Designing a small binder for a DUF4440 protein

How does a binder grip a surface where greasy patches lie among charged side chains and exposed backbone? Covering nonpolar atoms is usually favorable, but any polar group buried along the way needs a replacement for the water it loses. That is the problem at this site on a DUF4440 domain-containing protein from Betaproteobacteria.

Target sequence: MSHPVLAFEEKRRIAMEAADQQAFSTLCDPSMIYRHGSGVEDTLETYLEKFEKKLVKYSNVVFSNPRVITSQHGNQQVALIMGNMQADVMRIDQPDKISSHYQSTWISDGADWKLLAVHGAPAAKK

Starting binder, a helical minibinder of 84 residues: HRFFKNFYANIKFLAEREGFSPEIAEKIVRLLEKHEDELEKFFEKAGAKKLLEFIEDLLMEQKDFSEEEVDEIMEIVKEAYLAD

Predicted structure:
């Protein structure tokens, strides 16, 4: 069963791979907080500056095994997506790989969903 | 500048995670805050490598830190600046 919010998560994936600041910003609530698997925290503004300054480049981003939980609160809906993320990343000139469990939190008051938070954790062992 | 407030908070978090005392973590942040105007110029104009070199030079100038400690602190700074 496919929840509509997953289409917005796919737009986020594409924006990350493209380092597309405008597309990513359009998907986000202005109050968005991104907690990386390391524990490092970004606001929307500081996250976007990393793309602008070319500090981080993502490639081969894969979101997998999504689970969606929703809740209605008045005229607003909240969706939690729980899943796994893998990606290749270049930090300036240093290649690395990311594997994490994550949750993204999306809100909607109508047709569009806005990202409110991402929280990552390192993937379980093996 | 909001970027630097976030940056300093992440440096403090990471320093404590890596085992530095809260006093040392605060010292690192205060050093960077003292030079924020210079950091901002590098951030806006010179690029990440020059910014990191400047920070490393500031740390080396502090006679309290060994070369090994400067190397450890610079890995923290890079992680806070670059993130996932």

All structures and outcomes here are computed, with each effect judged by comparing modelled interfaces, and nothing is measured. At each step, a script makes substitutions in the parent sequence, the best binder so far. They come in pairs, so an effect can seldom be assigned to either alone.

Step 1. What do F43E and L82F do? Binder F43 rests against target K53, and binder L82 against target R91 and I92.

Prediction: The variant ranks far higher and becomes the parent sequence. E43 adds a salt bridge to target K53, while F82 extends its reach to target L55 and V56. Charge pairing and broader nonpolar cover could both contribute.

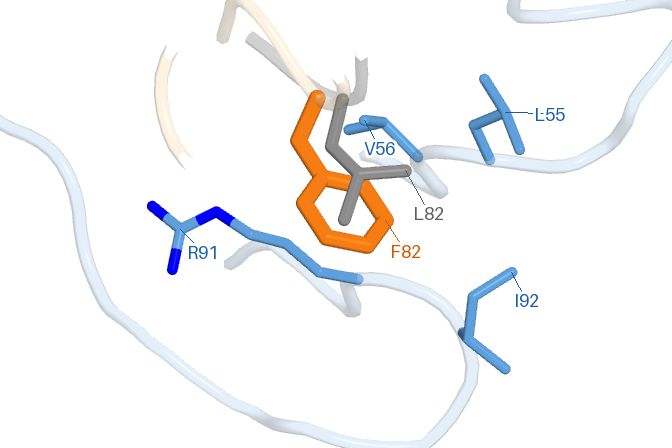
L82F beside target L55, V56, R91 and I92, with the old side chain gray, the new one orange and target residues blue. Each close-up shows one of several predicted models, with close polar atoms joined by dashes; a bond that most other predictions lack is treated as absent in the text.

Step 2. How do F3V and F13M fare? Both sit in the binder's first helix, where F3 lies against target E49, K53 and L55, and F13 covers target G39.

Prediction: The binder is much less likely to bind, by the model, which cannot place it reliably. Flat rings may suit these surfaces better than a short valine or flexible methionine.

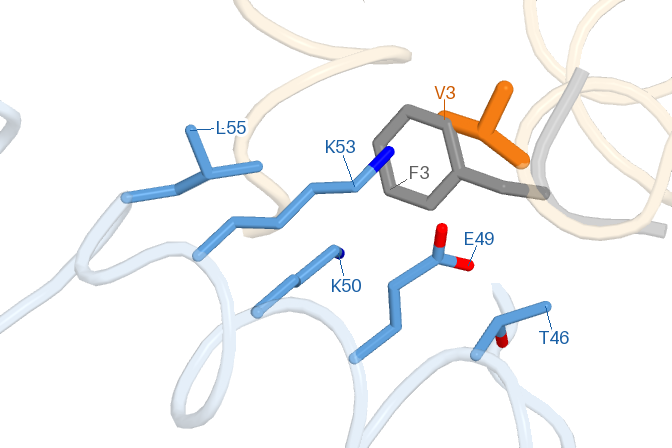
F3V with target T46, E49, K50, K53 and L55.

Step 3. What about F3S with D84E? The same F3 ring is replaced, along with the binder's terminal aspartate, which contacts target V56 and pairs with target R91.

Prediction: This is expected to be very harmful. S3 only grazes target T46 and E49, while E84 trades the salt bridge for a hydrogen bond to target Y58. Lost nonpolar cover and lost charge pairing are both plausible causes.

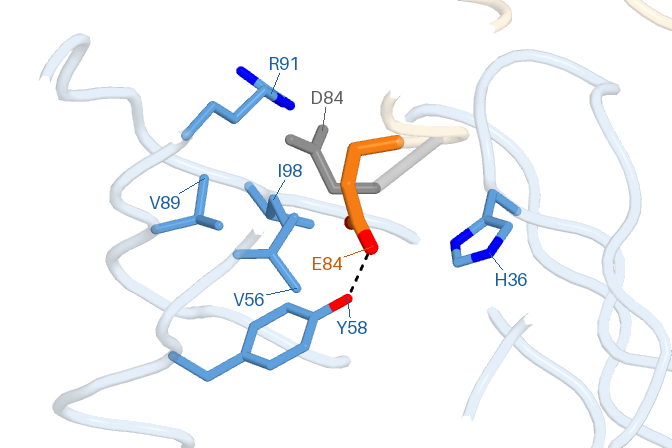
D84E with target H36, V56, Y58 and R91.

Step 4. And if D84E comes with E43G? Binder D84 pairs with target R91, and E43, in the second helix, with target K53.

Prediction: The pair ranks far lower, with no dependable binding arrangement. Glycine cannot form the salt bridge and tends to loosen helices, though D84E may share the blame.

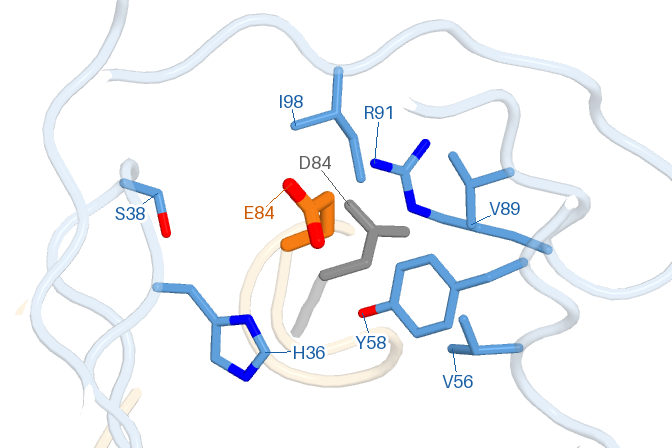
D84E with target H36, S38, V56, Y58 and R91.

Step 5. What follows when K49N and E79Q each remove a charge? Binder K49, in the third helix, forms a salt bridge with target D93, while binder E79 brushes target S38.

Prediction: Binding is less likely, by the model. N49 finds no lasting partner, and Q79 remains marginal near target S38 and V40. The missing salt bridge is the simplest explanation.

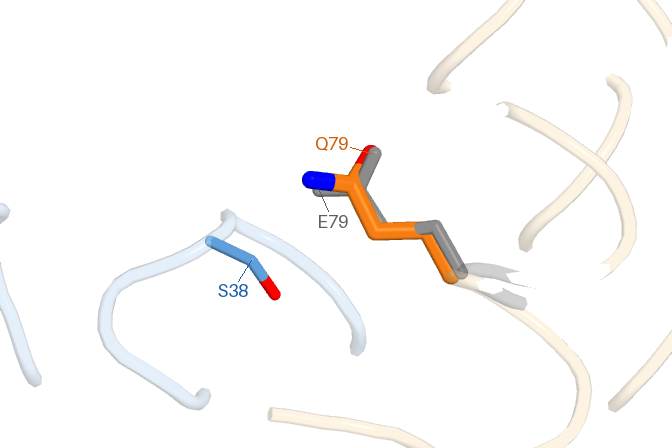
E79Q with target S38.

Step 6. How about K49Y and F82D? Binder K49 pairs with target D93, and F82, in the fourth helix, covers target L55, V56, R91 and I92.

Prediction: The model ranks this far lower and settles on no clear complex. Tyrosine lacks the positive charge, and aspartate probably pays to shed water in a largely greasy patch, even with an arginine nearby.

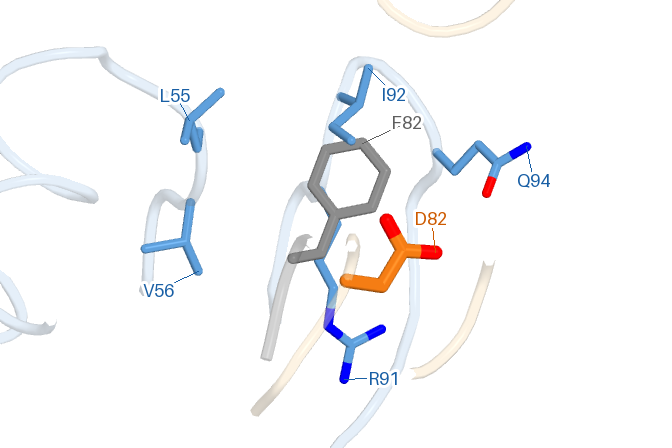
F82D with target L55, V56, R91 and I92.

Step 7. What happens with F3H and L14F? Binder F3 meets target E49, K53 and L55, while binder L14 touches target V40.

Prediction: The substitutions are predicted to be strongly harmful, leaving the binder's position uncertain. Histidine may be too polar to replace phenylalanine, or F14 may crowd its neighbors.

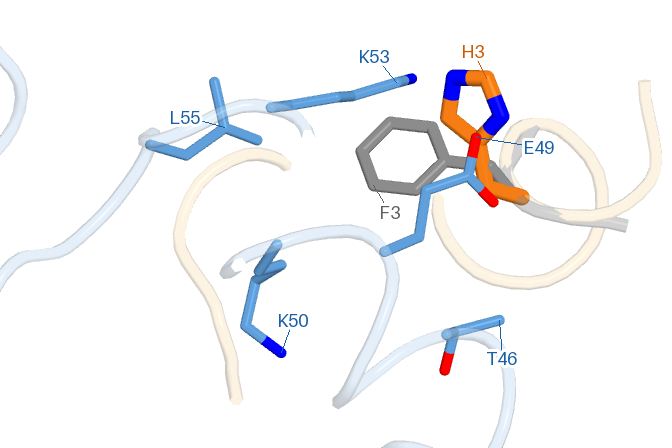
F3H, laid onto the earlier design's pose, with target T46, E49, K50, K53 and L55.

Step 8. What is the effect of F13M with Y81S? Binder F13 lies over target G39, and binder Y81 against target L55.

Prediction: This ranks far below the parent sequence, without a trustworthy docked structure. Glycine leaves room for a ring to lie close to the backbone, and serine is probably too small to cover a leucine, so either loss could matter.

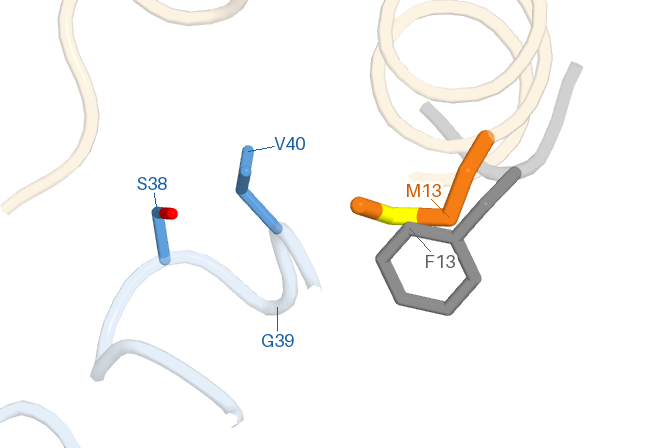
F13M with target S38, G39 and V40.

Step 9. What do E43H and A46M bring? Binder E43 pairs with target K53, while A46, in the following loop, has no persistent target contact.

Prediction: The pair is predicted to be helpful and is carried forward. H43 keeps contact with target K53 and hydrogen-bonds to target E49, while M46 stays clear. Binder F3 shifts from target K53 and L55 toward T46 and K50. The new hydrogen bond or this repacking may help, and the salt bridge at position 43 appears dispensable.

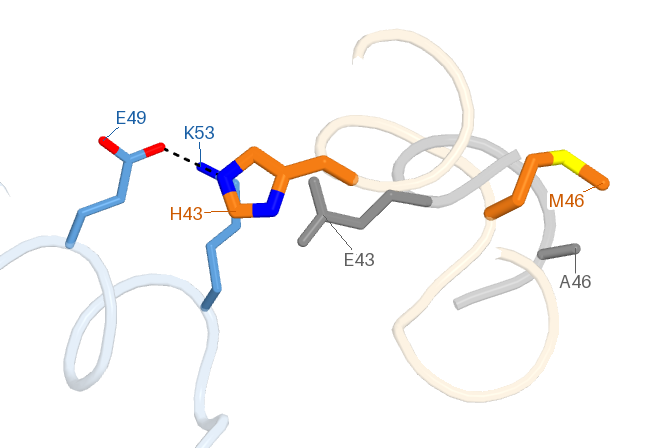
E43H and A46M with target E49 and K53.

Step 10. What about F7A and P22E, in the binder's first and second helices? Neither original residue consistently touches the target.

Prediction: The variant is far less likely to bind, by the model, and its placement is unreliable. Interface contacts do not explain this. Perhaps F7 supports the binder's core, or P22 shapes the start of its helix.

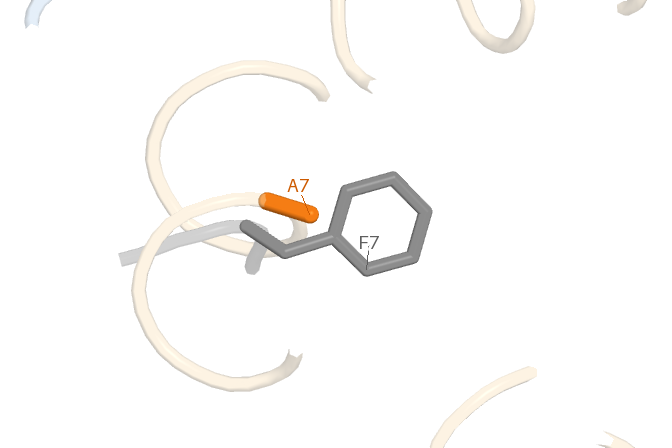
F7A, with no target residue close enough to draw.

Step 11. How do the bulkier A80L and A83V fare? The backbones of binder A80 and A83 hydrogen-bond to target K50 and R91 respectively, and A83 also touches target H36 and K50.

Prediction: They rank much lower. Both hydrogen bonds survive and V83 reaches target V56 and Y58, but binder F3 loses target T46 and K50, and binder N6 loses target D42. Extra bulk at one end may pry the first helix out of place.

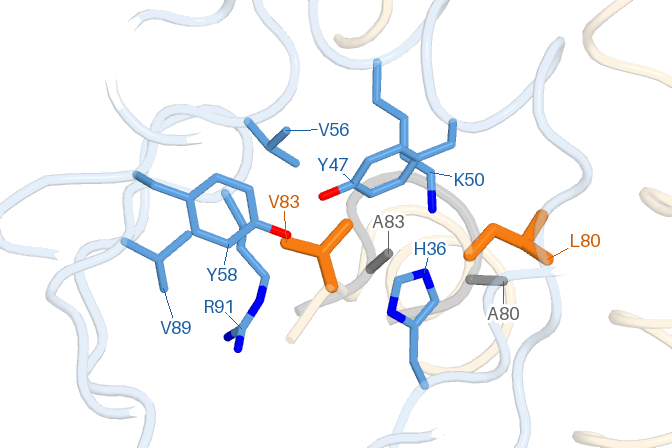
A83V and A80L with target H36, K50, V56, Y58 and R91.

Step 12. What comes of R2K and G47E? Binder R2 leans on target E45, while G47, in a loop, has no regular partner on the target.

Prediction: The variant ranks higher and becomes the parent sequence. K2 only skims target T46 and E47 makes no stable contact, but neighboring binder M46 now rests against target K53 and K54. The benefit may be indirect, through a repositioned loop.

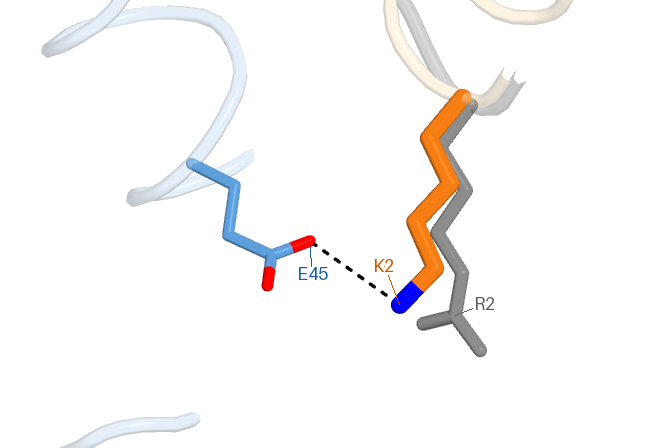
R2K with target E45.

Step 13. What do N6T and E44W change? Binder N6 hydrogen-bonds to target D42, T46 and the backbone of E41. Binder E44 pairs with target K53 but sits near the like-charged target E49.

Prediction: The change is predicted to be harmful. T6 touches target T46 without the hydrogen bonds, and W44 hardly reaches target K53. Any relief from repulsion seems outweighed by lost polar contacts.

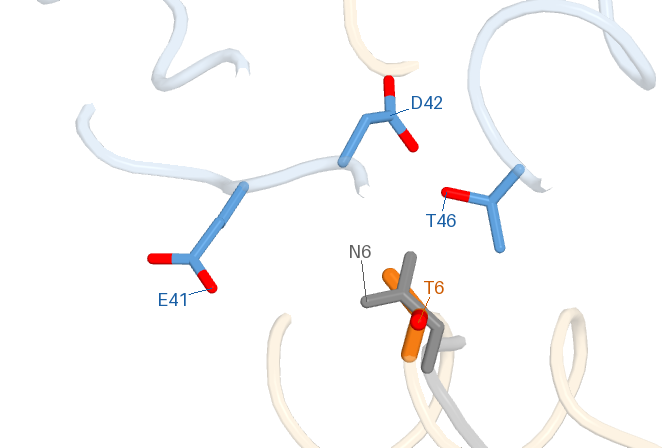
N6T with target E41, D42 and T46.

Step 14. And K2Y with N6L? Binder K2 lightly touches target T46, while N6 makes its hydrogen bonds to target E41, D42 and T46.

Prediction: This pair ranks far lower. Y2 remains peripheral, and L6 lies against the same residues as N6. Leucine resembles asparagine in shape but cannot hydrogen-bond, so it probably covers polar groups without satisfying them.

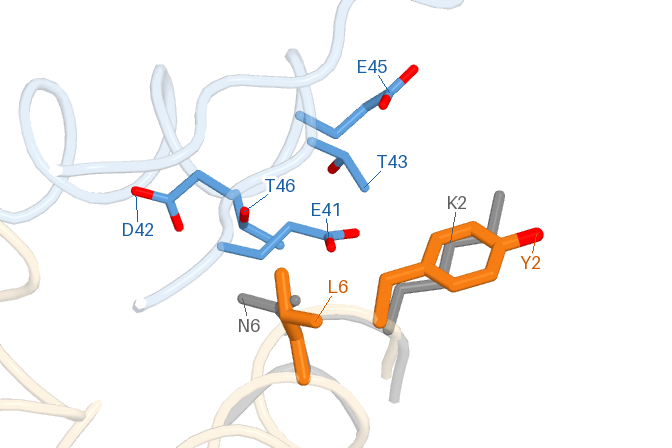
N6L and K2Y with target E41, D42, T43, E45 and T46.

Step 15. How do N6R and H43I fare? Binder N6 sits among target E41, D42 and T46, and binder H43 bonds to target E49 while touching K53.

Prediction: The model finds binding much less likely and offers no convincing arrangement. Arginine complements the local charge but may be too long, and isoleucine cannot keep the hydrogen bond to target E49.

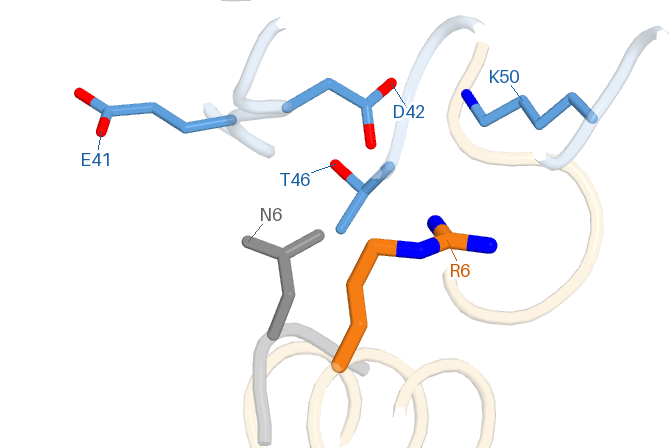
N6R with target E41, D42, T46 and K50.

Step 16. What happens with K5D and E67P, in the binder's first and fourth helices? Neither original side chain maintains contact with the target.

Prediction: They are predicted to be harmless, ranking about level, and the parent sequence stays. Both new residues also stay off the target. Proline often disrupts helices, but position 67 is near the start of one, where it is more easily tolerated.

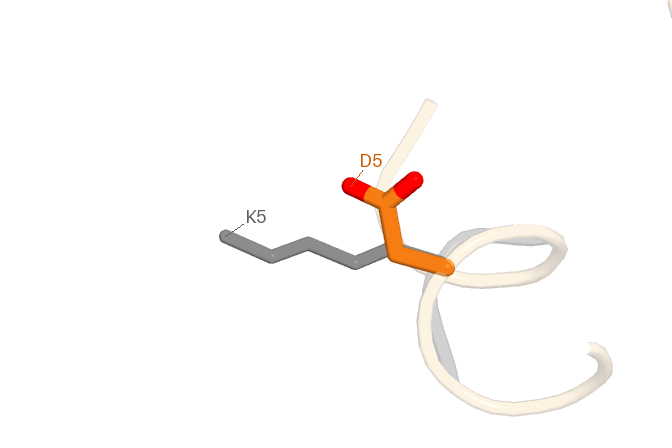
K5D, with no target residue close enough to draw.

Step 17. What do F3K and Y81F do? Binder F3 now covers target T46, E49 and K50, and binder Y81 rests on target L55.

Prediction: The variant ranks far lower. F81 still meets target L55, but K3 keeps only target E49, and binder N6 loses its bonds to target D42 and T46. The F3 ring may help seat the first helix, although a role for the tyrosine hydroxyl cannot be excluded.

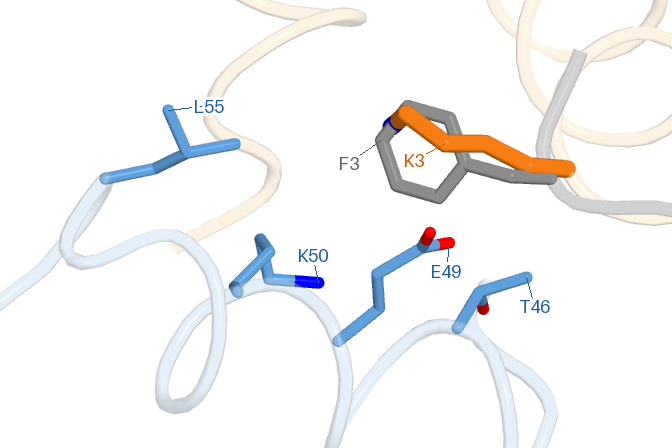
F3K with target T46, E49, K50 and L55.

The best design comes from step 12 and carries R2K, F43H, A46M, G47E and L82F. It ranks far above the start, with a confidently predicted interface.

Final sequence: HKFFKNFYANIKFLAEREGFSPEIAEKIVRLLEKHEDELEKFHEKMEAKKLLEFIEDLLMEQKDFSEEEVDEIMEIVKEAYFAD

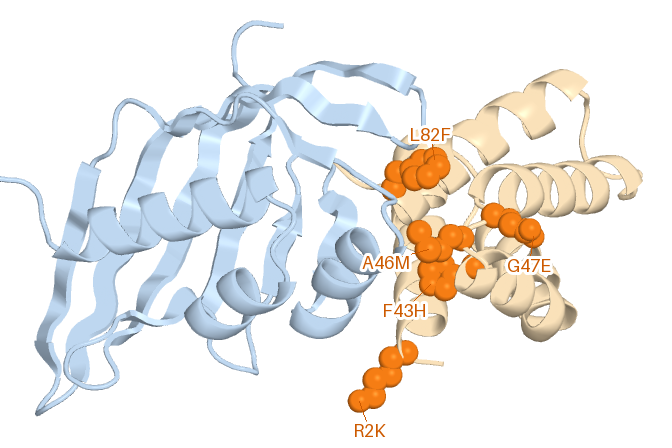
The final complex, with the target pale blue, the binder pale orange and side chains that differ from the start as orange spheres.

What does this target want? Allowing for the paired substitutions, the predictions favor a first helix with phenylalanine at position 3 over target T46, E49 and K50, and a compact hydrogen-bonding asparagine at 6. Further along, binder F13 and L14 cover target G39 and V40, while N10 and R17, never varied, bond to the target's backbone.

In the binder's middle, the predictions favor histidine at 43 by target E49, glutamate at 44 and methionine at 46 by target K53, and lysine at 49 opposite target D93. At the far end, they favor aromatic rings at 81 and 82 over the patch around target L55 and I92, small residues at 80 and 83, and aspartate at 84.

They argue against shrinking or charging the interface rings, covering polar groups with greasy side chains, and adding bulk merely to gain contacts. They also counsel care with residues such as binder F7 and P22, which may matter without touching the target.